How does a small protein grip a surface where exposed hydrocarbon lies right beside charge? Our target, a surface-adhesin protein E-like domain-containing protein from Burkholderiales, offers strands and loops that mix isoleucine, proline and tyrosine with arginine and aspartate. A binder must cover the oily parts without stranding polar groups away from water.

The target sequence: MKKWSVCLLLICAAGSAAANWVRVRGDGVVTVLADPSTIVRSGDMVKMWSVINYAQPRIAPDGKAYSSSRQQLEFDCVENQSRSLFFSRHTDFTGWGDVIYRNESPGSWSPAPPGSVGAALRKFACHLP

The starting minibinder, 78 residues long: GKSPVVVVEMTKESAKKALKYLISRKDASPEDKKNYKFMLDAVSTMKPKKGKVQIEVTDEEAKIIKEAGFDFKVYSLQ

This is the structural model for those sequences.
């Protein structure tokens, strides 16, 4: 039991408990944070966790308010293509509070529009100029 | 497919009027009307920041309320 608990603690510690949020973008409406410690590279593809903090709570169609979103995105670092692998919305900043929305289904690949949050995150994750 | 979602920012009072307008439309489905009522309740109880609130709407809904004469800022969902 104790040896099993130690192994579980090491596995659990691989989560975002030691997240190193780096500010990628901010404009008084949103602040975009990325965690480079969550980057996983596989050939030309890269996965990374990020958070968007909203300066004002946003009201979803079901009437629930959220102050942050948390997502794992996958980027193609050669072609301008990206997709969501996980996305959730939270009542507090930086993925804290209650989860009011969750989508665990991978999205379709699509190009990130110039100047978008997705383009900034791809540039950061892929180390693009 | 599903209509893209944007975020609109408007005064609390304007948001309430816009949502009431969307509820009043005869072409709104019962499910849409239910969601608009949930959003109206949330806006009505929310403390606005600098008099403003932010709500998720589809591109189509944003177009509808813009054509009805409501002023607002638009932000992408992401």
């Amino acid at each position: 039991m104790k040896k099993w608990s130690v192994c579980l603690l090491l596995i659990c510690a691989a989560g975002s408990a030691a997240a190193n949020w780096v500010r990628v973008r901010g404009d008084g409406v949103v602040t975009v944070l990325a965690d480079p410690s969550t980057i996983v590279r596989s050939g030309d593809m890269v996965k990374m966790w990020s958070v968007i903090n909203y300066a004002q709570p946003r009201i979803a169609p079901d009437g629930k308010a959220y102050s942050s979103s948390r997502q794992q995105l996958e980027f193609d670092c050669v072609e301008n293509q990206s997709r969501s692998l996980f996305f959730s919305r939270h009542t507090d900043f930086t993925g804290w509070g209650d989860v009011i929305y969750r989508n665990e289904s991978p999205g379709s690949w699509s190009p990130a529009p110039p100047g978008s949050v997705g383009a900034a995150l791809r540039k950061f994750a892929c180390h693009l100029p | 497919g599903k209509s893209p979602v944007v975020v609109v920012e408007m005064t609390k009072e304007s948001a309430k009027k816009a949502l009431k307008y969307l509820i009043s439309r005869k072409d709104a489905s019962p499910e849409d009307k239910k969601n608009y009522k949930f959003m109206l309740d949330a806006v009505s109880t929310m403390k606005p920041k600098k008099g403003k609130v932010q709500i998720e709407v589809t591109d189509e809904e944003a177009k509808i309320i813009k054509e009805a004469g409501f002023d607002f800022k638009v932000y992408s969902l992401q």

All structures and binding outcomes here are computed predictions, not measurements. Each step mutates the best binder so far, called the parent, and is judged against it.

Q: What does Met39Leu do in the binder's second helix?

A: It is strongly disfavored by the calculation. Met39 lies against the target's Ile59 and Pro61, and the mutant cannot be placed reliably. Leucine is also hydrophobic, so its branched shape may be the difficulty.

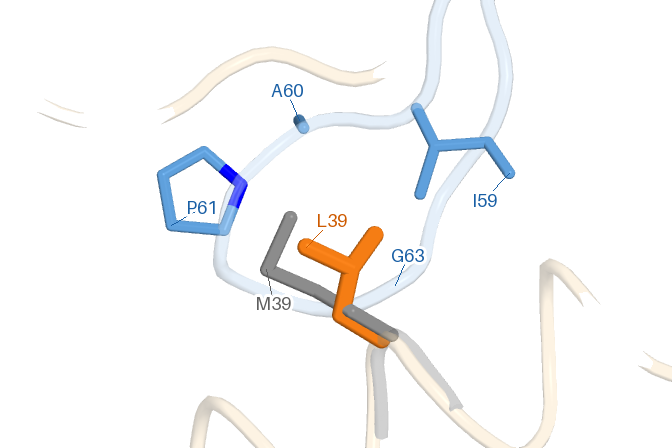
Met39Leu overlaid on the parent's pose, with the old side chain gray, the new one orange, and target residues including Ile59 and Pro61 blue. Each close-up shows one of several predicted models, with close polar atoms joined by dashes; the description keeps to bonds found in a majority of the models.

Q: How about Met46Arg/Val53Ala, in a loop and the second strand?

A: The predicted effect is strongly negative. In the parent, Met46 covers target Ile59 and Val53 grazes target Gln56. The mutant has no dependable pose. A charge beside isoleucine could be costly, but the mutations are not tested separately.

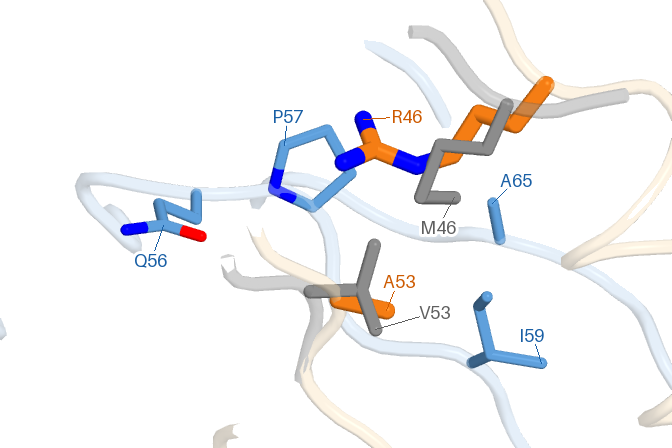
Met46Arg/Val53Ala beside target Gln56 and Ile59.

Q: What follows from Asn35His/Lys49Glu, in the second helix and the loop after it?

A: The pair is expected to reduce affinity. Asn35 meets target Pro61, while Lys49 touches target Gln56 and hydrogen-bonds to the backbone of target Ala55. With the mutant's position uncertain, either the larger ring or the reversed charge could be responsible.

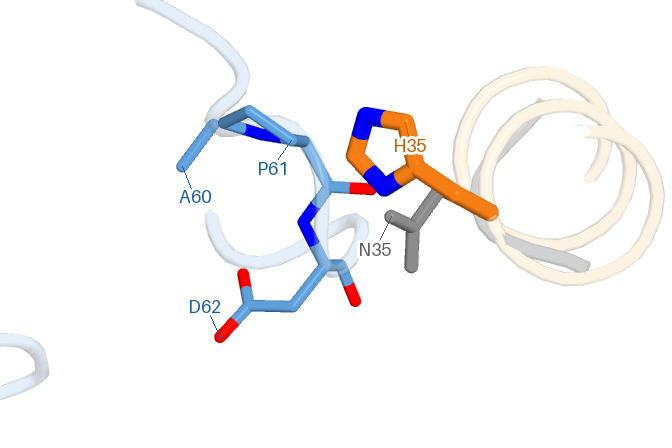
Asn35His overlaid on the parent's pose near target Pro61 and Asp62.

Q: And Ala15Val/Gln54Ser, in the first helix and second strand?

A: The calculation heavily disfavors it. Ala15 has no consistent target contact, but Gln54 rests against target Gln56 and Arg58, hydrogen-bonding to the latter. Serine may be too short to replace it, or valine may disturb the fold; no trustworthy pose emerges to tell us.

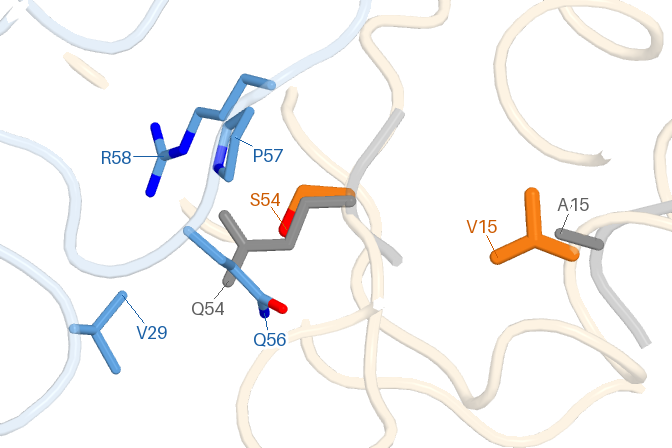
Ala15Val/Gln54Ser, with target Gln56, Pro57 and Arg58.

Q: Where does Asn35Ser/Glu56Pro, in the second helix and second strand, take us?

A: To a large predicted loss of affinity, with no settled pose. Binder Glu56 pairs its backbone with target Ile59, lies against Ala60 and Pro61, hydrogen-bonds to Tyr66 and forms a salt bridge with Arg89. Proline lacks both the backbone NH and the carboxylate, a plausible cause, although shortening Asn35 may contribute.

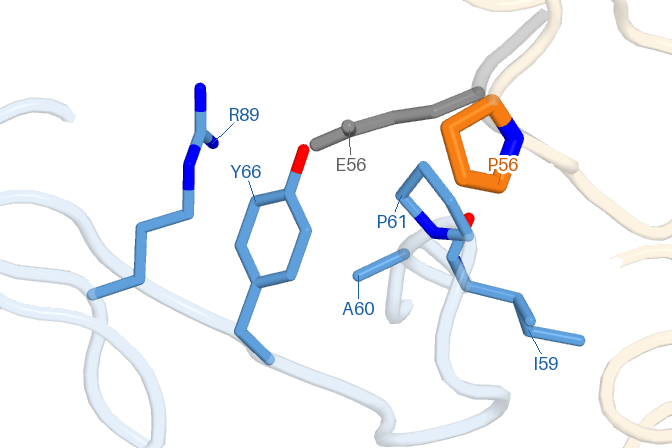
Glu56Pro overlaid on the parent's pose by target Ile59, Tyr66 and Arg89.

Q: What about Val43Leu/Lys49Ser, in the second helix and the following loop?

A: This step is expected to reduce affinity sharply. Val43 touches target Ile59, where leucine might crowd the fit, and serine lacks lysine's reach toward target Ala55. Without a credible mutant complex, both ideas remain guesses.

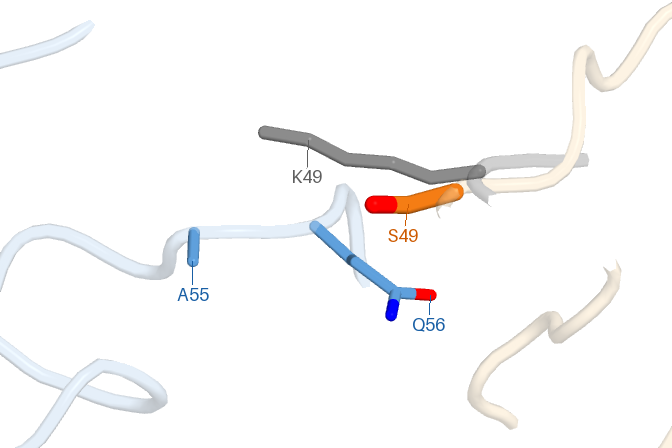
Lys49Ser overlaid on the parent's pose near target Ala55 and Gln56.

Q: What does Lys49Pro do in that loop?

A: It is strongly favored by the calculation and becomes the parent. Lysine's contacts with target Ala55 and Gln56 disappear, and proline makes no lasting replacements, so contacts do not explain the gain. Proline may restrict the loop to a useful shape.

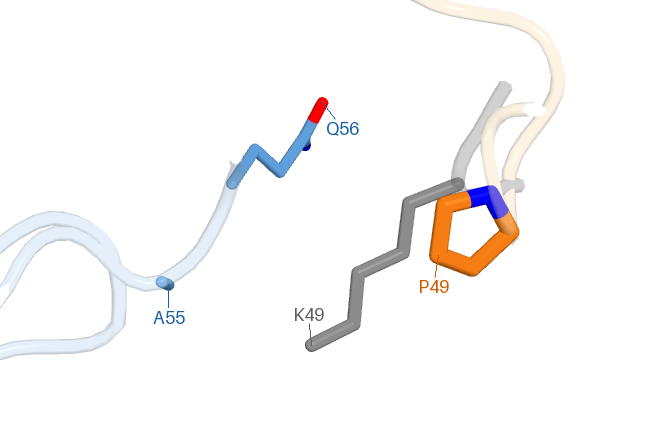
Lys49Pro beside target Ala55 and Gln56.

Q: With Pro49 in place, how does Met39Ser/Glu56Gln fare?

A: Its predicted effect is large and negative, and its placement is unreliable. Serine removes most of the side chain covering target Ile59 and Pro61, while glutamine removes the charge facing target Arg89. Either loss could matter.

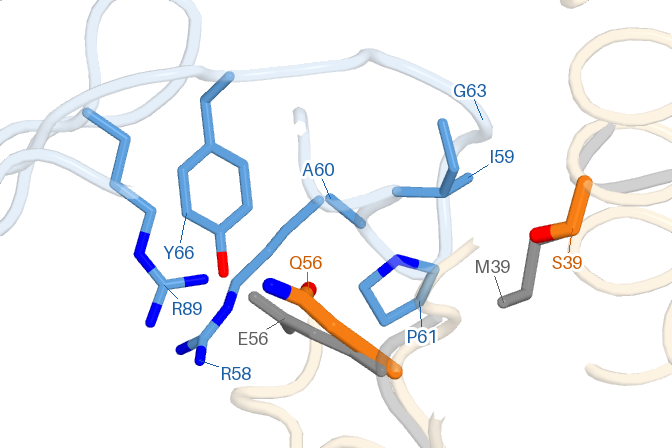
Met39Ser/Glu56Gln overlaid on the parent's pose around target Ile59, Pro61, Tyr66 and Arg89.

Q: What if Phe38Gly removes a ring from the second helix?

A: Affinity is expected to fall. Phe38 leans on target Asp62, whereas glycine only brushes target Gly63. Binder Val43 picks up contact with target Ile59, apparently too little to offset the lost surface or a more flexible helix.

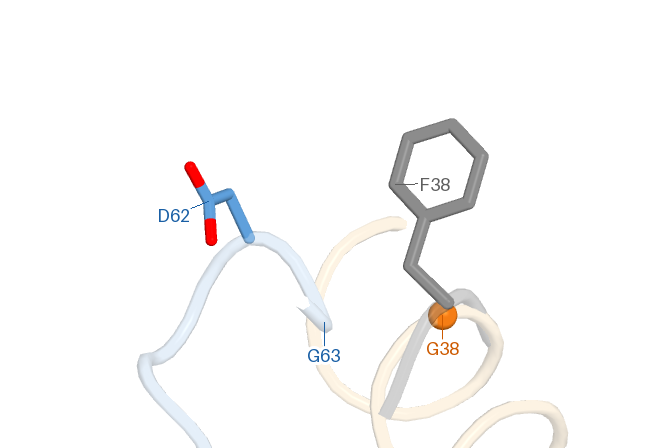
Phe38Gly beside target Asp62 and Gly63.

Q: How does Ala42Pro/Gln54Met, in the second helix and second strand, compare?

A: The calculation disfavors it. Pro42 keeps alanine's contacts with target Ile59 and Gly63. Met54 retains the backbone pairing with Ile59 and touches target Gln56 and Arg58, but loses the hydrogen bond to Arg58. That loss or proline's strain on the helix could contribute.

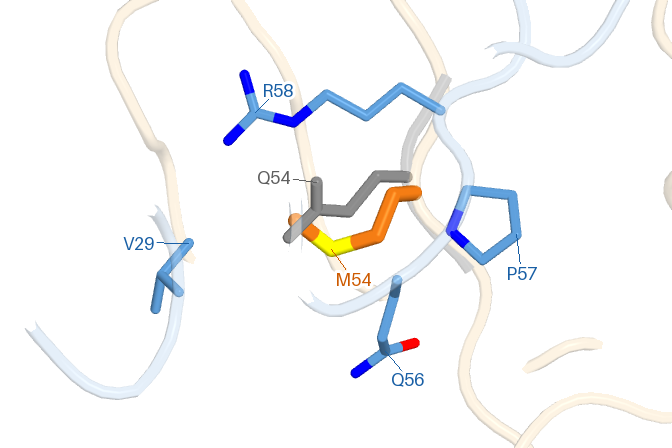
Gln54Met near target Gln56, Pro57 and Arg58.

Q: And Gln54Phe on its own?

A: The predicted effect is positive, and the mutation is carried forward. Phe54 keeps the backbone pairing with target Ile59 and lies against target Gln56 and Arg58. Its position no longer hydrogen-bonds to Arg58, and binder Glu9 loses a bond to target Gln56. A broad ring against these long side chains seems to repay both losses, which casts more suspicion on Pro42 in the previous step.

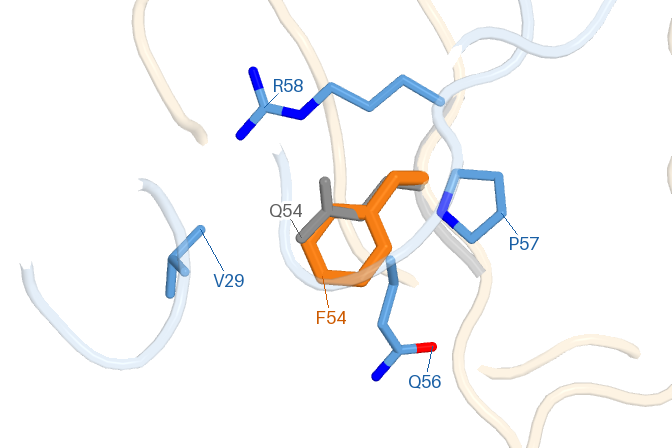
Gln54Phe near target Gln56, Pro57 and Arg58.

Q: What happens with Asn35Tyr/Glu56Asp?

A: It is strongly disfavored by the calculation, which finds no convincing pose. Aspartate keeps the charge but may fall short of target Tyr66 and Arg89, while tyrosine adds bulk beside target Pro61. We cannot separate the two effects.

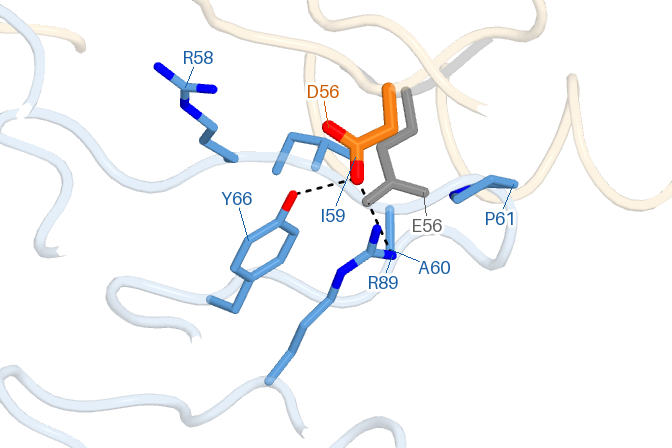
Glu56Asp among target Ile59, Pro61, Tyr66 and Arg89.

Q: What does Ser76Pro/Gln78Asn do in the binder's tail?

A: It is expected to enhance affinity, and both mutations join the parent. Pro76, like serine, only skims target Arg58. Position 78 trades a hydrogen bond to target Ser69 and contact with Phe87 for light touches on target Ile52, Tyr54, Ser69, Arg89 and Val117. Between them, binder Leu77 gains a backbone hydrogen bond to Arg58, suggesting a better-placed tail.

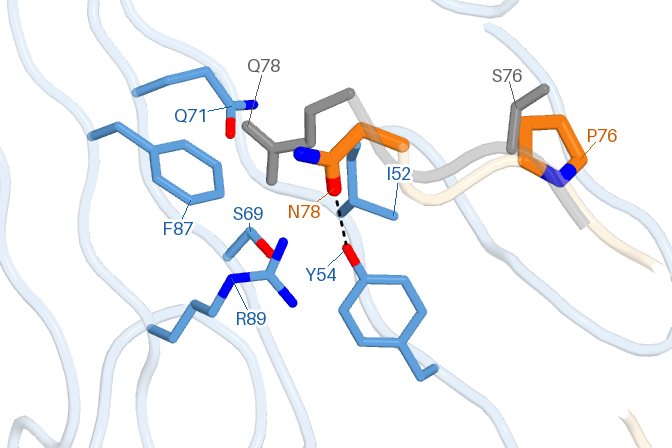
Ser76Pro/Gln78Asn, with target Ile52, Ser69, Phe87 and Arg89.

Q: How about Tyr75His/Leu77Val, in the third strand and tail?

A: The calculation favors this pair, so it is kept. His75 preserves tyrosine's contact with target Val29. Val77 gives up leucine's contact with target Arg89 but holds the backbone bond to target Arg58, and the backbone of Pro76 now bonds to Arg58 too. That may explain the gain, though neither mutation can claim it alone.

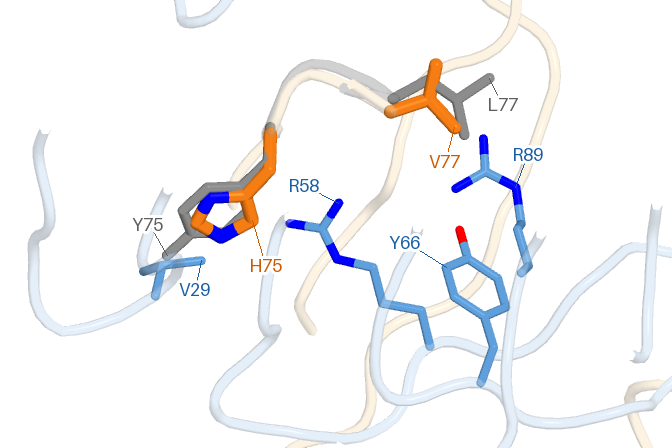
Tyr75His/Leu77Val beside target Val29, Arg58 and Arg89.

Q: Back on the second helix, what comes of Met39Gln/Ala42Met?

A: A steep drop in affinity is predicted, with no reliable pose. In the parent, Met39 spans target Ile59, Ala60 and Pro61, and Ala42 sits close against Ile59 and Gly63. The pair adds polarity at one site and bulk at the other, where room may be scarce.

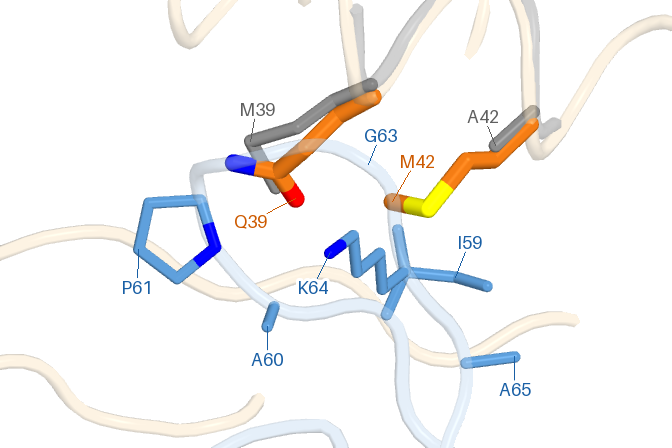
Met39Gln/Ala42Met overlaid on the parent's pose by target Ile59, Pro61 and Gly63.

Q: What if the combination is Phe38Gly/Met39Gln?

A: The predicted effect is roughly neutral, and the parent stays. Gly38 makes only glancing contact with target Asp62 and Gly63. Gln39 still covers target Ile59 and Pro61 and adds a hydrogen bond to the backbone of Ala60, perhaps offsetting the missing ring. Since glutamine can fit here, Met42 looks the likelier problem in the previous step.

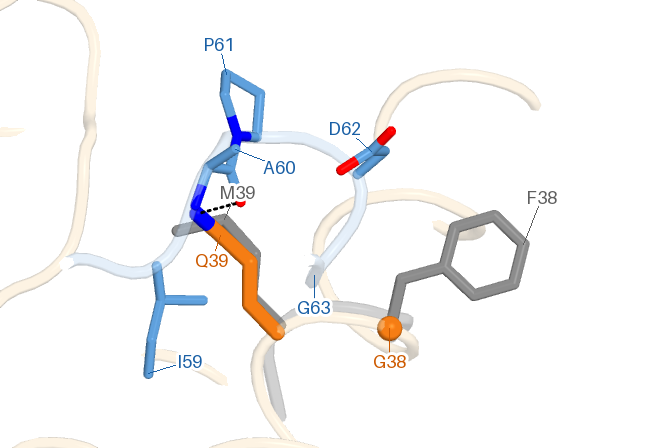
Phe38Gly/Met39Gln along target Ile59 through Gly63.

Q: What does Glu56Arg do on the second strand?

A: It is expected to reduce affinity greatly, and the binder can no longer be placed with confidence. The parent's Glu56 contacts target Ala60 and Pro61 and hydrogen-bonds to Tyr66, though it no longer bridges to Arg89. Arginine's side chain cannot accept that hydrogen bond, and nearby target arginines may repel it.

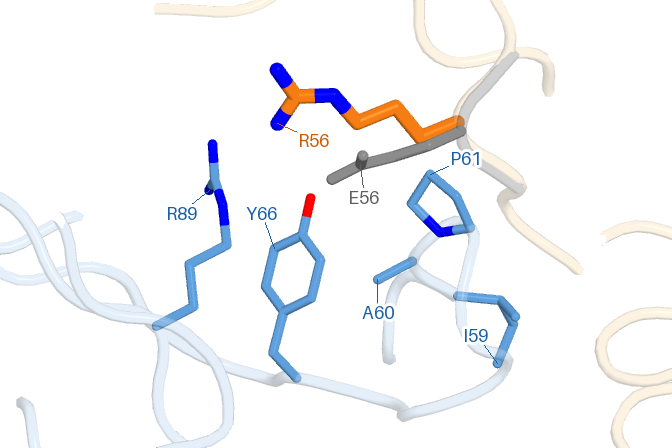
Glu56Arg overlaid on the parent's pose near target Pro61, Tyr66 and Arg89.

The best design carries Lys49Pro/Gln54Phe/Tyr75His/Ser76Pro/Leu77Val/Gln78Asn. The calculation strongly favors it over the start and models its interface with confidence.

Its sequence: GKSPVVVVEMTKESAKKALKYLISRKDASPEDKKNYKFMLDAVSTMKPPKGKVFIEVTDEEAKIIKEAGFDFKVHPVN

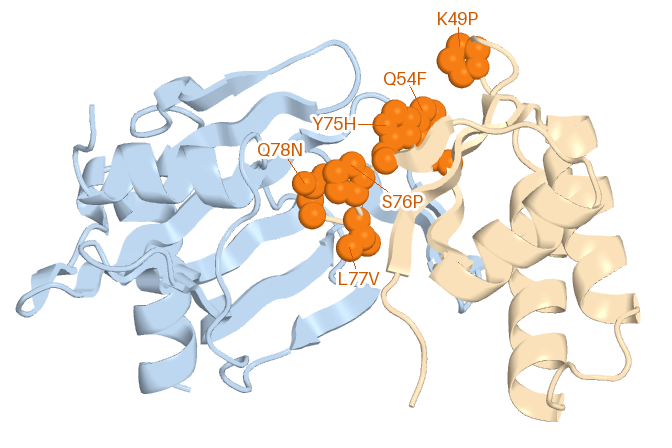
The whole final complex, with the target pale blue, the binder pale orange and the mutated side chains as orange spheres.

So what does this target want? The predictions favor a binder built around target Arg58 through Gly63. Binder positions 54 and 56 pair their backbones with target Ile59, while Met39, Ala42, Met46 and Ile55 surround that residue with nonpolar side chains. Binder Asn35 and Phe38 cover target Pro61 and Asp62. Position 39 seems to suit a long, unbranched side chain, and 42 a small one. At 54 the predictions prefer phenylalanine to glutamine, and at 56 they favor glutamate, which reaches target Tyr66.

Around this core, they favor proline at binder position 49 and a tail whose backbone at 76 and 77 hydrogen-bonds to target Arg58, flanked by His75 on target Val29 and Asn78 on target Ile52. They argue against leucine at 39, arginine at 56 and removing the ring at 38 without compensation. Paired mutations add less certain warnings against proline or bulk at 42, charge at 46, serine at 54 and the other replacements tried for Glu56.